Researcher: How does a binder cover greasy patches on a set of helices while satisfying the charged side chains among them? That is the problem posed by this isochorismatase-like domain-containing protein from Parachlamydiales.

The target sequence is: MILPINLERSQTALLIIDMQDKIFATVDHGVDVLKAIFKTIKGFQALQIPIFISEQYPQGLGETLMDLKSLLRDQYSPWVKTTFSCLDDSIIKKYIEKSYIQQWVIVGLEAHICILQTAKGLLQAGKQVIVLNDAIASRSIYNFSIAIAEMRDLGIRISSSETILFELLKDSKQPEFKSISQMIKSCEC

The starting nanobody is: QWQLVESGGGLVQAGGSLRLSCTASGFTVDLHIDAWYRQTAGNEREWVAFIIRSGVINYAKSVKGRFTISRDNAKNTVYLQMNSLKPEDTAVYYCATFVIDLDSIDMYLYWGQGTPVTVSS

Modeller: Every structure and binding outcome here is computed, not measured. Numbering is sequential along each chain, with no antibody scheme. Mutated residues are the nanobody's, and their contact partners are the target's. Each variant is built on and compared with the incumbent, the best design so far.

Researcher: What does Leu31Val do in CDR1, where leucine rests on the target's Phe38 and Asp67?

Modeller: Predicted binding is about the same, so the starting design stays. The shorter valine still reaches both partners.

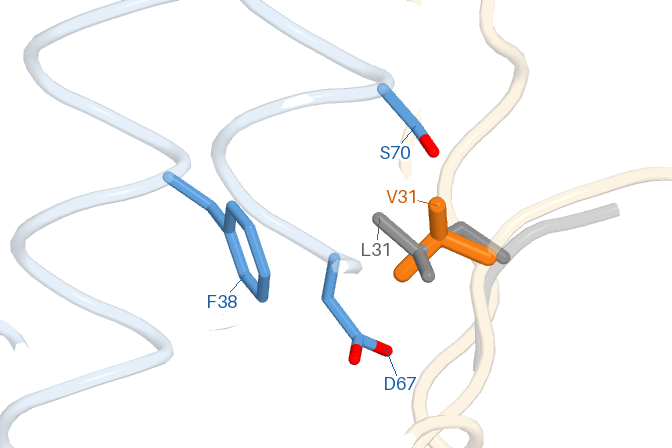
Leu31Val near target Phe38 and Asp67, with the old side chain gray, the new one orange and target residues blue. These views use one predicted model apiece and draw its polar contacts as dashes; the text counts only contacts that most of the models share.

Researcher: And Ile100Val/Ile105Leu in CDR3? Ile100 touches Phe38, while Ile105 lies against Lys42, Ser179, Ile180 and Met183.

Modeller: Predicted binding hardly moves, and neither mutation is kept. Both residues retain their partners, and Leu105 adds Ala46. These similar aliphatic side chains seem to do the same job.

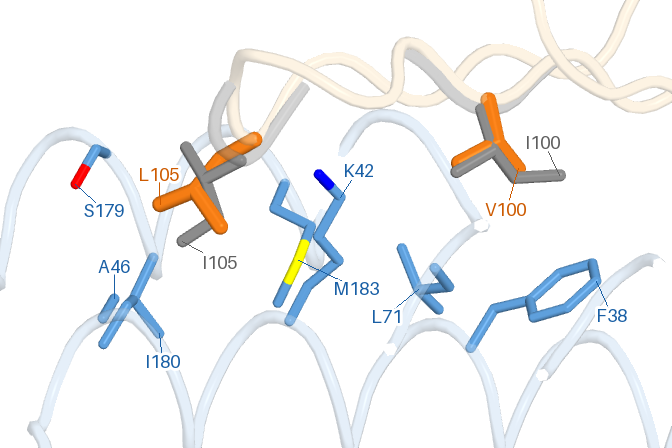
Ile100Val/Ile105Leu with target Phe38, Lys42, Ala46 and Met183.

Researcher: Asp103Tyr/Ile105Asn changes that same isoleucine and the aspartate salt-bridged to Arg73. What follows?

Modeller: Predicted binding is far weaker, and the nanobody cannot be placed reliably. Removing a charge pair while making a hydrophobic contact polar may be responsible, but the effects cannot be separated.

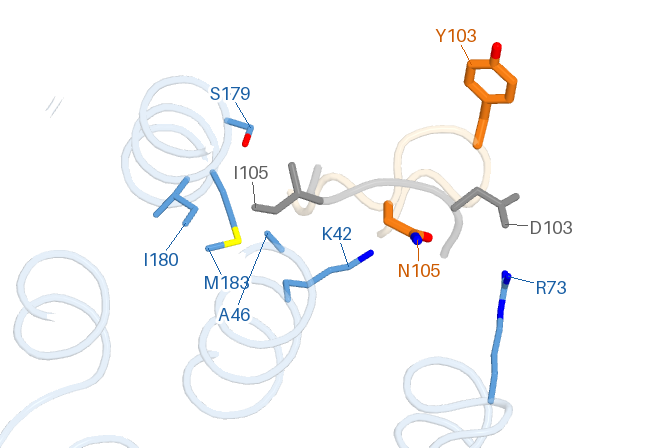
Asp103Tyr/Ile105Asn laid onto the earlier design's pose, near target Arg73 and Met183.

Researcher: What about Leu109Gln? This CDR3 leucine touches Cys187 and Cys189 and shares a backbone hydrogen bond with Ser186.

Modeller: Predicted binding is stronger, making this the incumbent. Gln109 gives up Ser186 and Cys187, keeps Cys189 and hydrogen-bonds to Lys35. The nanobody's Trp111 also bonds to the Cys189 backbone. Reaching Lys35 plausibly helps.

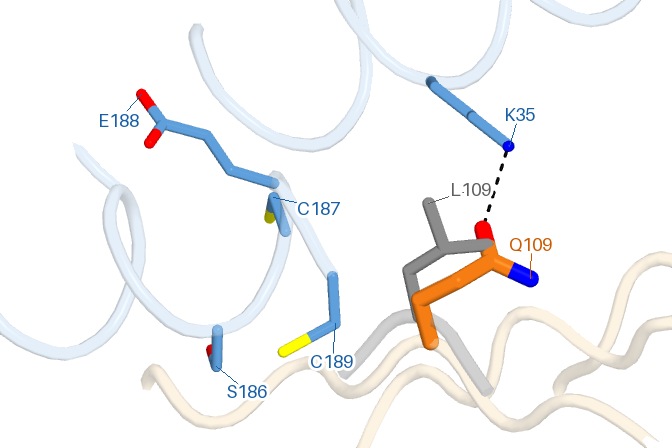
Leu109Gln among target Lys35, Ser186 and Cys189.

Researcher: How does Ile100Pro/Asp103Ile fare, changing the residues that meet Phe38 and Arg73?

Modeller: It gives much weaker predicted binding, with no trustworthy placement. Proline may distort CDR3, and isoleucine cannot form the salt bridge. Either could be the cause.

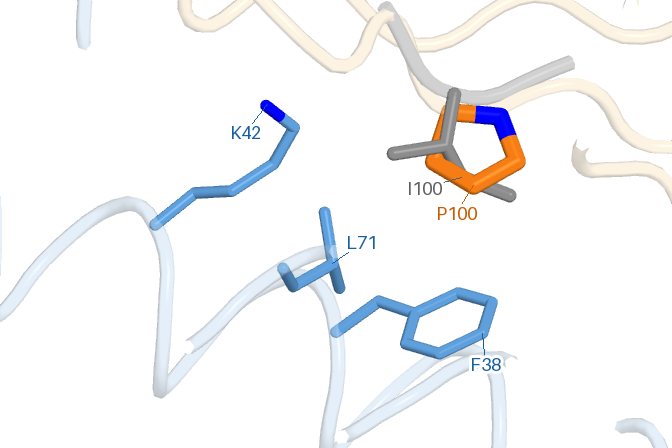
Ile100Pro near target Phe38, Lys42 and Leu71.

Researcher: And Phe50Leu/Ile100Val? Phe50 in CDR2 covers Phe24, Gly30 and Val31, and Ile100 sits on Phe38.

Modeller: The pair strengthens predicted binding and is carried forward. Leu50 keeps Phe24 and Val31, Val100 keeps Phe38, and nearby contacts shift, with the nanobody's Trp47 meeting Val31. The smaller leucine may let its neighbours settle, though neither mutation is tested alone.

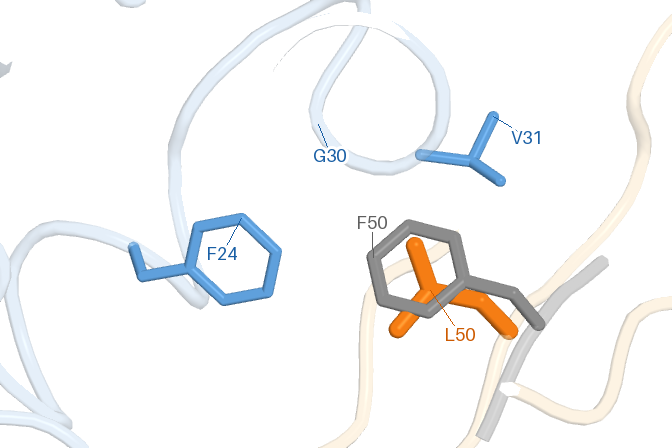
Phe50Leu against target Phe24, Gly30 and Val31.

Researcher: Consider His32Tyr/Arg53Thr. His32 in CDR1 grazes Asp67, and Arg53 in CDR2 bonds to it through the backbone.

Modeller: Predicted binding comes out stronger, and this variant becomes the incumbent. Both contacts persist, so they do not explain the gain. Better seating elsewhere might: the nanobody's Leu31, Ile33 and Leu50 pick up Leu71, Val31 and Gly30, respectively.

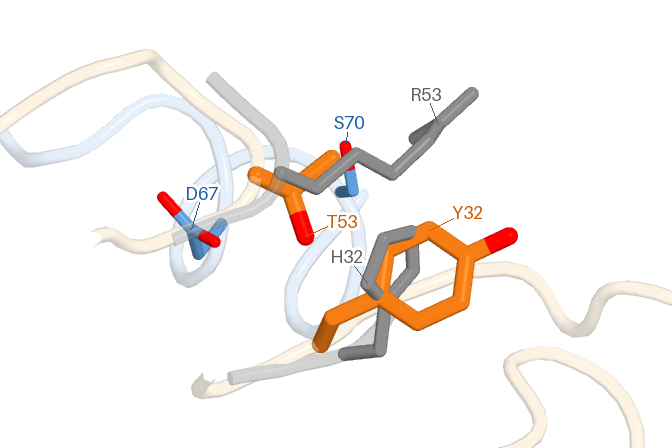
His32Tyr/Arg53Thr beside target Asp67 and Ser70.

Researcher: What of Ala35Gly, at a CDR1 alanine that just brushes Val31?

Modeller: Predicted binding is weaker. Glycine makes no lasting contact, and the nanobody's Leu31 leaves Leu71. Perhaps the methyl group supports the nanobody's own shape, which glycine would loosen.

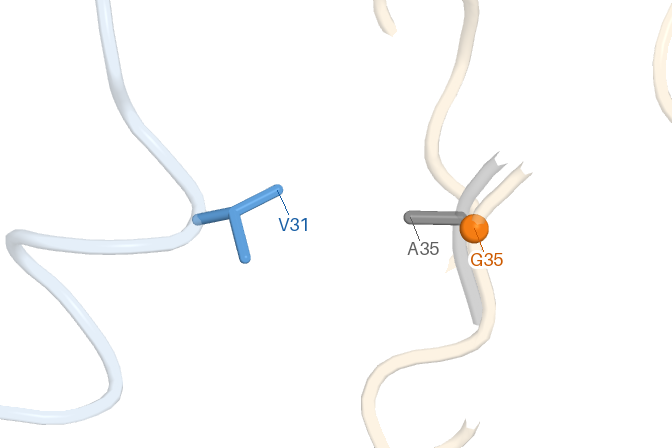
Ala35Gly near target Val31.

Researcher: And Asp101Glu/Ile105Leu? Asp101's backbone bonds to Lys42, while Ile105 now touches Ser179, Ile180 and Met183.

Modeller: There is little change in predicted binding, and the incumbent stays. Glu101 preserves the bond, which needs no particular side chain. Leu105 adds Lys42 and Ala46.

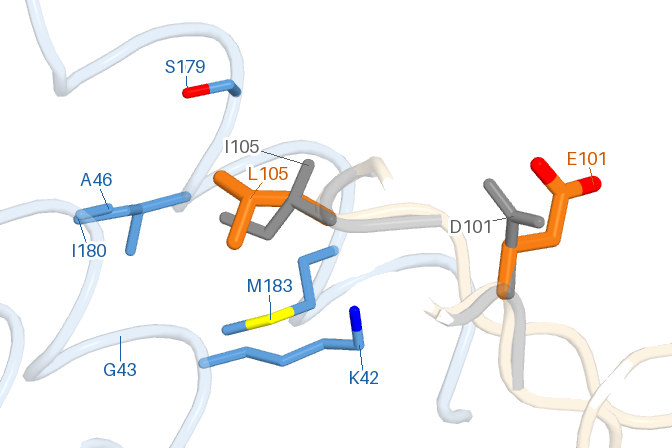
Asp101Glu/Ile105Leu with target Lys42, Ala46 and Met183.

Researcher: What does Ile105Tyr do on that same patch?

Modeller: It leaves predicted binding about level. Tyrosine gains Lys42 and Ala46 but loses Ile180, suggesting room for a ring without any reward for it.

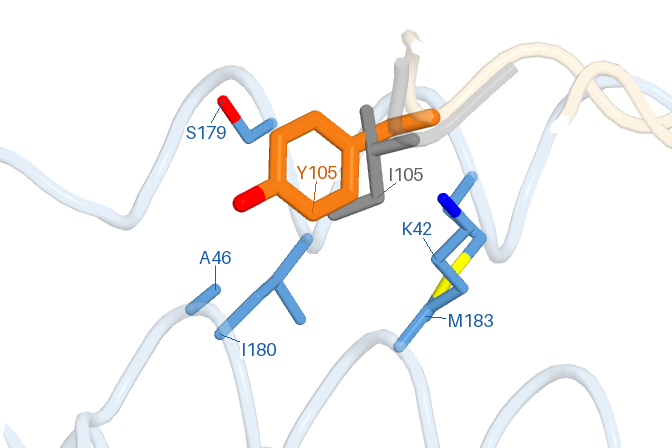
Ile105Tyr among target Lys42, Ala46, Ile180 and Met183.

Researcher: Take Asn58Asp/Ser104Phe. Asn58 in CDR2 hydrogen-bonds to the backbone of Ala25 and Val27, and Ser104's backbone bonds to Lys42.

Modeller: This pair weakens predicted binding. Phe104 keeps its bond, whereas Asp58 loses both and merely rests on Ala25. Aspartate lacks the amide's hydrogen-bond donor, a likely cause that this variant does not isolate.

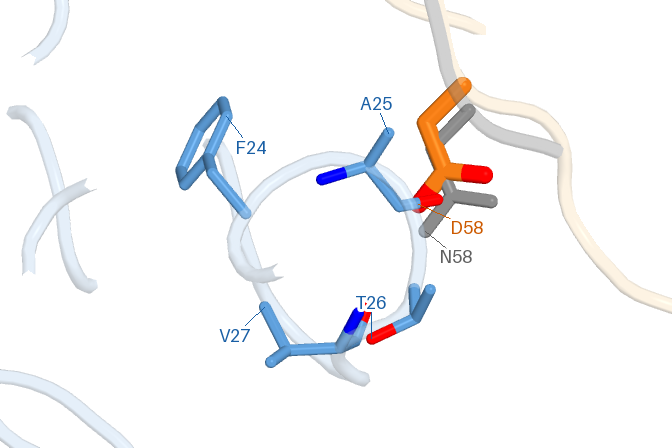
Asn58Asp beside target Ala25 and Val27.

Researcher: How about Phe98Ile, where the CDR3 ring lies against Lys35, Phe38 and Cys187?

Modeller: Predicted binding is roughly unchanged, so phenylalanine stays. Ile98 retains only Lys35, but the nanobody's Gln109 takes up Cys187, perhaps compensating in part.

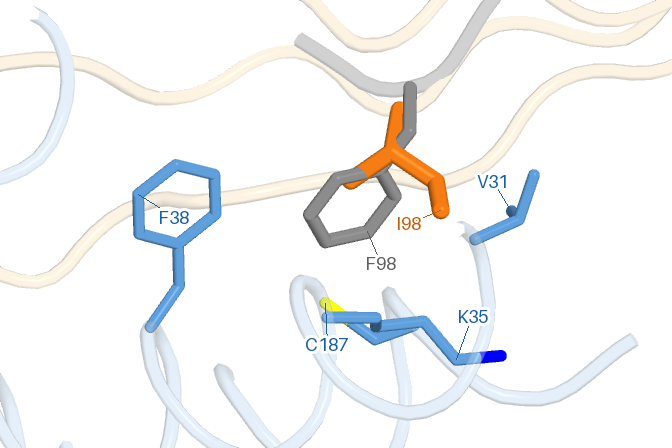
Phe98Ile with target Lys35, Phe38 and Cys187.

Researcher: And Ile57Phe/Gln109Phe? Ile57 in CDR2 skims Ala25, while Gln109 bonds to Lys35 and touches Cys189.

Modeller: Predicted binding is similar, and neither is adopted. Phe57 remains peripheral. Phe109 leans on Lys35 and restores the backbone bond with Ser186, so packing can apparently stand in for glutamine's hydrogen bond.

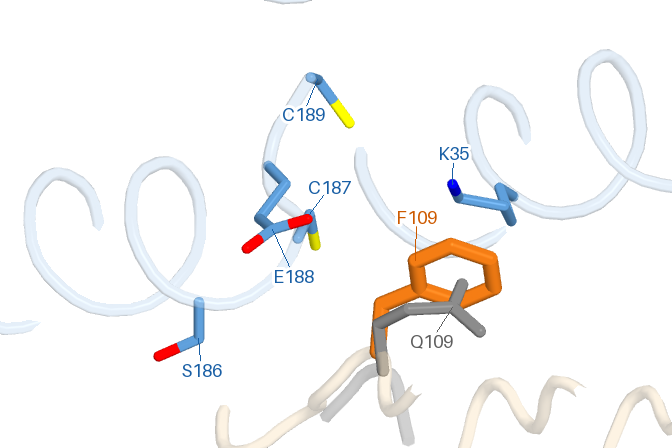
Gln109Phe near target Lys35, Ser186 and Cys189.

Researcher: What does Ile105Leu do alone, at the contact with Ser179, Ile180 and Met183?

Modeller: Predicted binding holds steady. Leucine keeps those partners and again adds Lys42 and Ala46, so extra contacts need not bring a benefit.

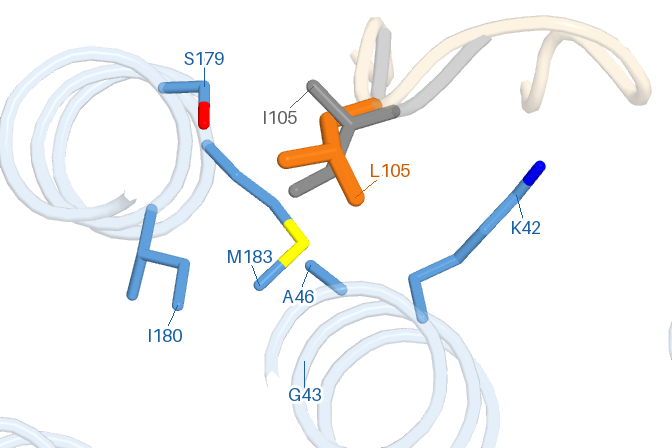
Ile105Leu among target Lys42, Ala46, Ser179, Ile180 and Met183.

Researcher: And Ser54Trp/Phe98Trp? Ser54 in CDR2 hydrogen-bonds to Asp67, and Phe98 meets Lys35, Phe38 and Cys187.

Modeller: Here predicted binding is far weaker. Trp98 keeps its partners, while Trp54 lies against Met66 and Asp67 without the hydrogen bond. Several contacts elsewhere disappear. The missing hydroxyl, the bulk of either indole, or both could be responsible.

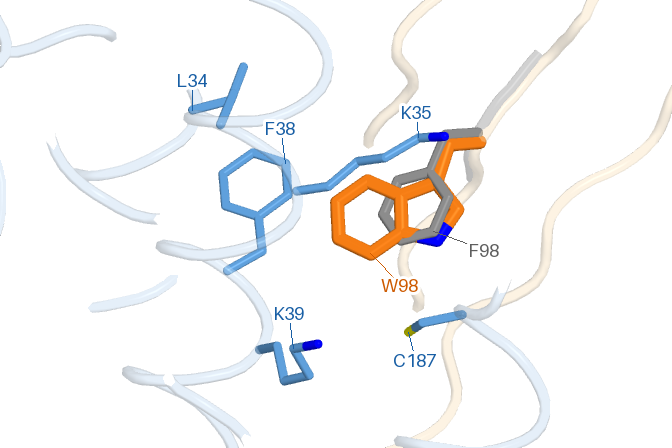
Phe98Trp against target Lys35, Phe38 and Cys187.

Researcher: Val99Ala/Ile105Leu changes a CDR3 valine with no consistent target contact, plus the isoleucine on the Met183 patch. What happens?

Modeller: The incumbent remains, as predicted binding scarcely differs. Ala99 also lacks a steady partner, and Leu105 keeps the patch while adding Lys42.

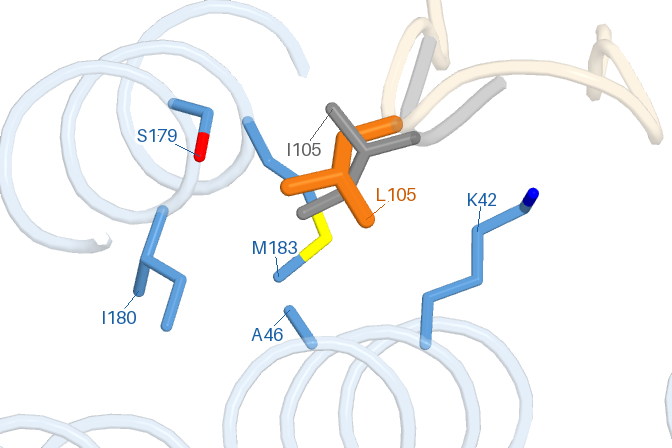
Ile105Leu near target Lys42, Ile180 and Met183.

Researcher: What about Ser54Asn, at the serine bonded to Asp67?

Modeller: Predicted binding becomes weaker. Asn54 touches Met66 and loses the bond. Polarity alone seems insufficient, and the short hydroxyl probably has the geometry this carboxylate needs.

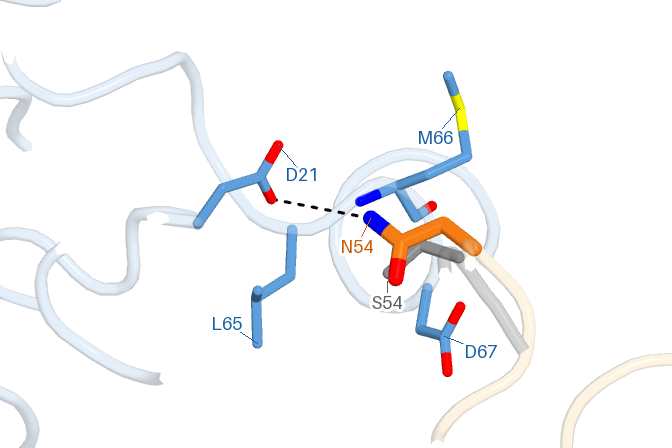
Ser54Asn beside target Met66 and Asp67.

Researcher: And Ser104Lys, where the CDR3 backbone bonds to Lys42?

Modeller: Predicted binding is essentially the same, and serine stays. The bond survives, as it does with phenylalanine, suggesting that the backbone does the work here.

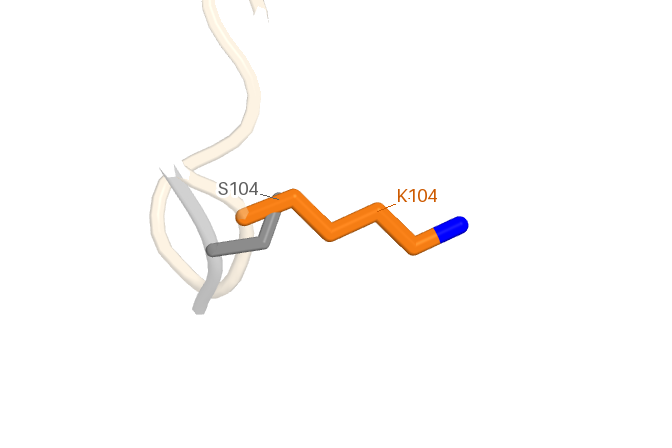
Ser104Lys, with no target residue close enough to be drawn.

Researcher: Which design is best overall?

Modeller: The incumbent, carrying His32Tyr/Phe50Leu/Arg53Thr/Ile100Val/Leu109Gln. Its predicted binding is far stronger than the starting design's, and its interface is modelled with confidence.

Its sequence is: QWQLVESGGGLVQAGGSLRLSCTASGFTVDLYIDAWYRQTAGNEREWVALIITSGVINYAKSVKGRFTISRDNAKNTVYLQMNSLKPEDTAVYYCATFVVDLDSIDMYQYWGQGTPVTVSS

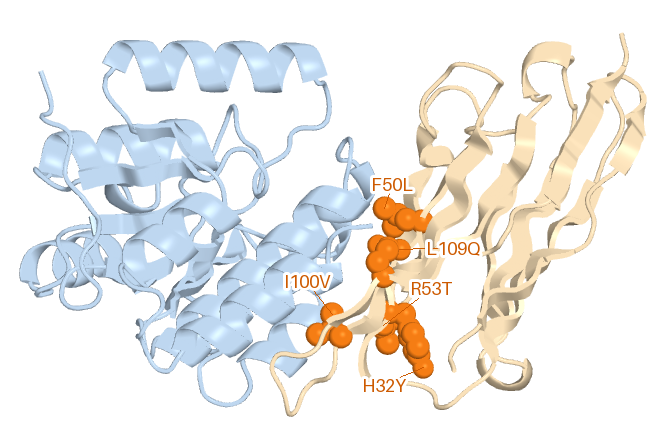
The final complex, with the target pale blue, the nanobody pale orange and side chains that differ from the start as orange spheres.

Researcher: What does this target want from a binder?

Modeller: The predictions favor hydrophobic cover combined with well-placed polar groups. The nanobody's Leu31, Ile33, Phe98, Val100 and Met107 surround the target's Phe38, while its Leu50, Ile52 and Val56 cover the target's Phe24 and Val31 region. Position 105 accepts isoleucine, leucine or tyrosine against Met183.

Among polar contacts, they favor the nanobody's small Ser54 hydroxyl at Asp67 and, less certainly because the evidence comes from paired mutations, its Asn58 amide at the target backbone and its Asp103 opposite Arg73. Position 109 appears to benefit from reaching Lys35, whether with glutamine or phenylalanine. Positions 101 and 104 bond through the backbone and tolerate some change.

The predictions argue against glycine at 35 and asparagine at 54. They also disfavor Asn58Asp/Ser104Phe and, most sharply, tryptophans at both 54 and 98, or losing Asp103 alongside proline at 100 or asparagine at 105.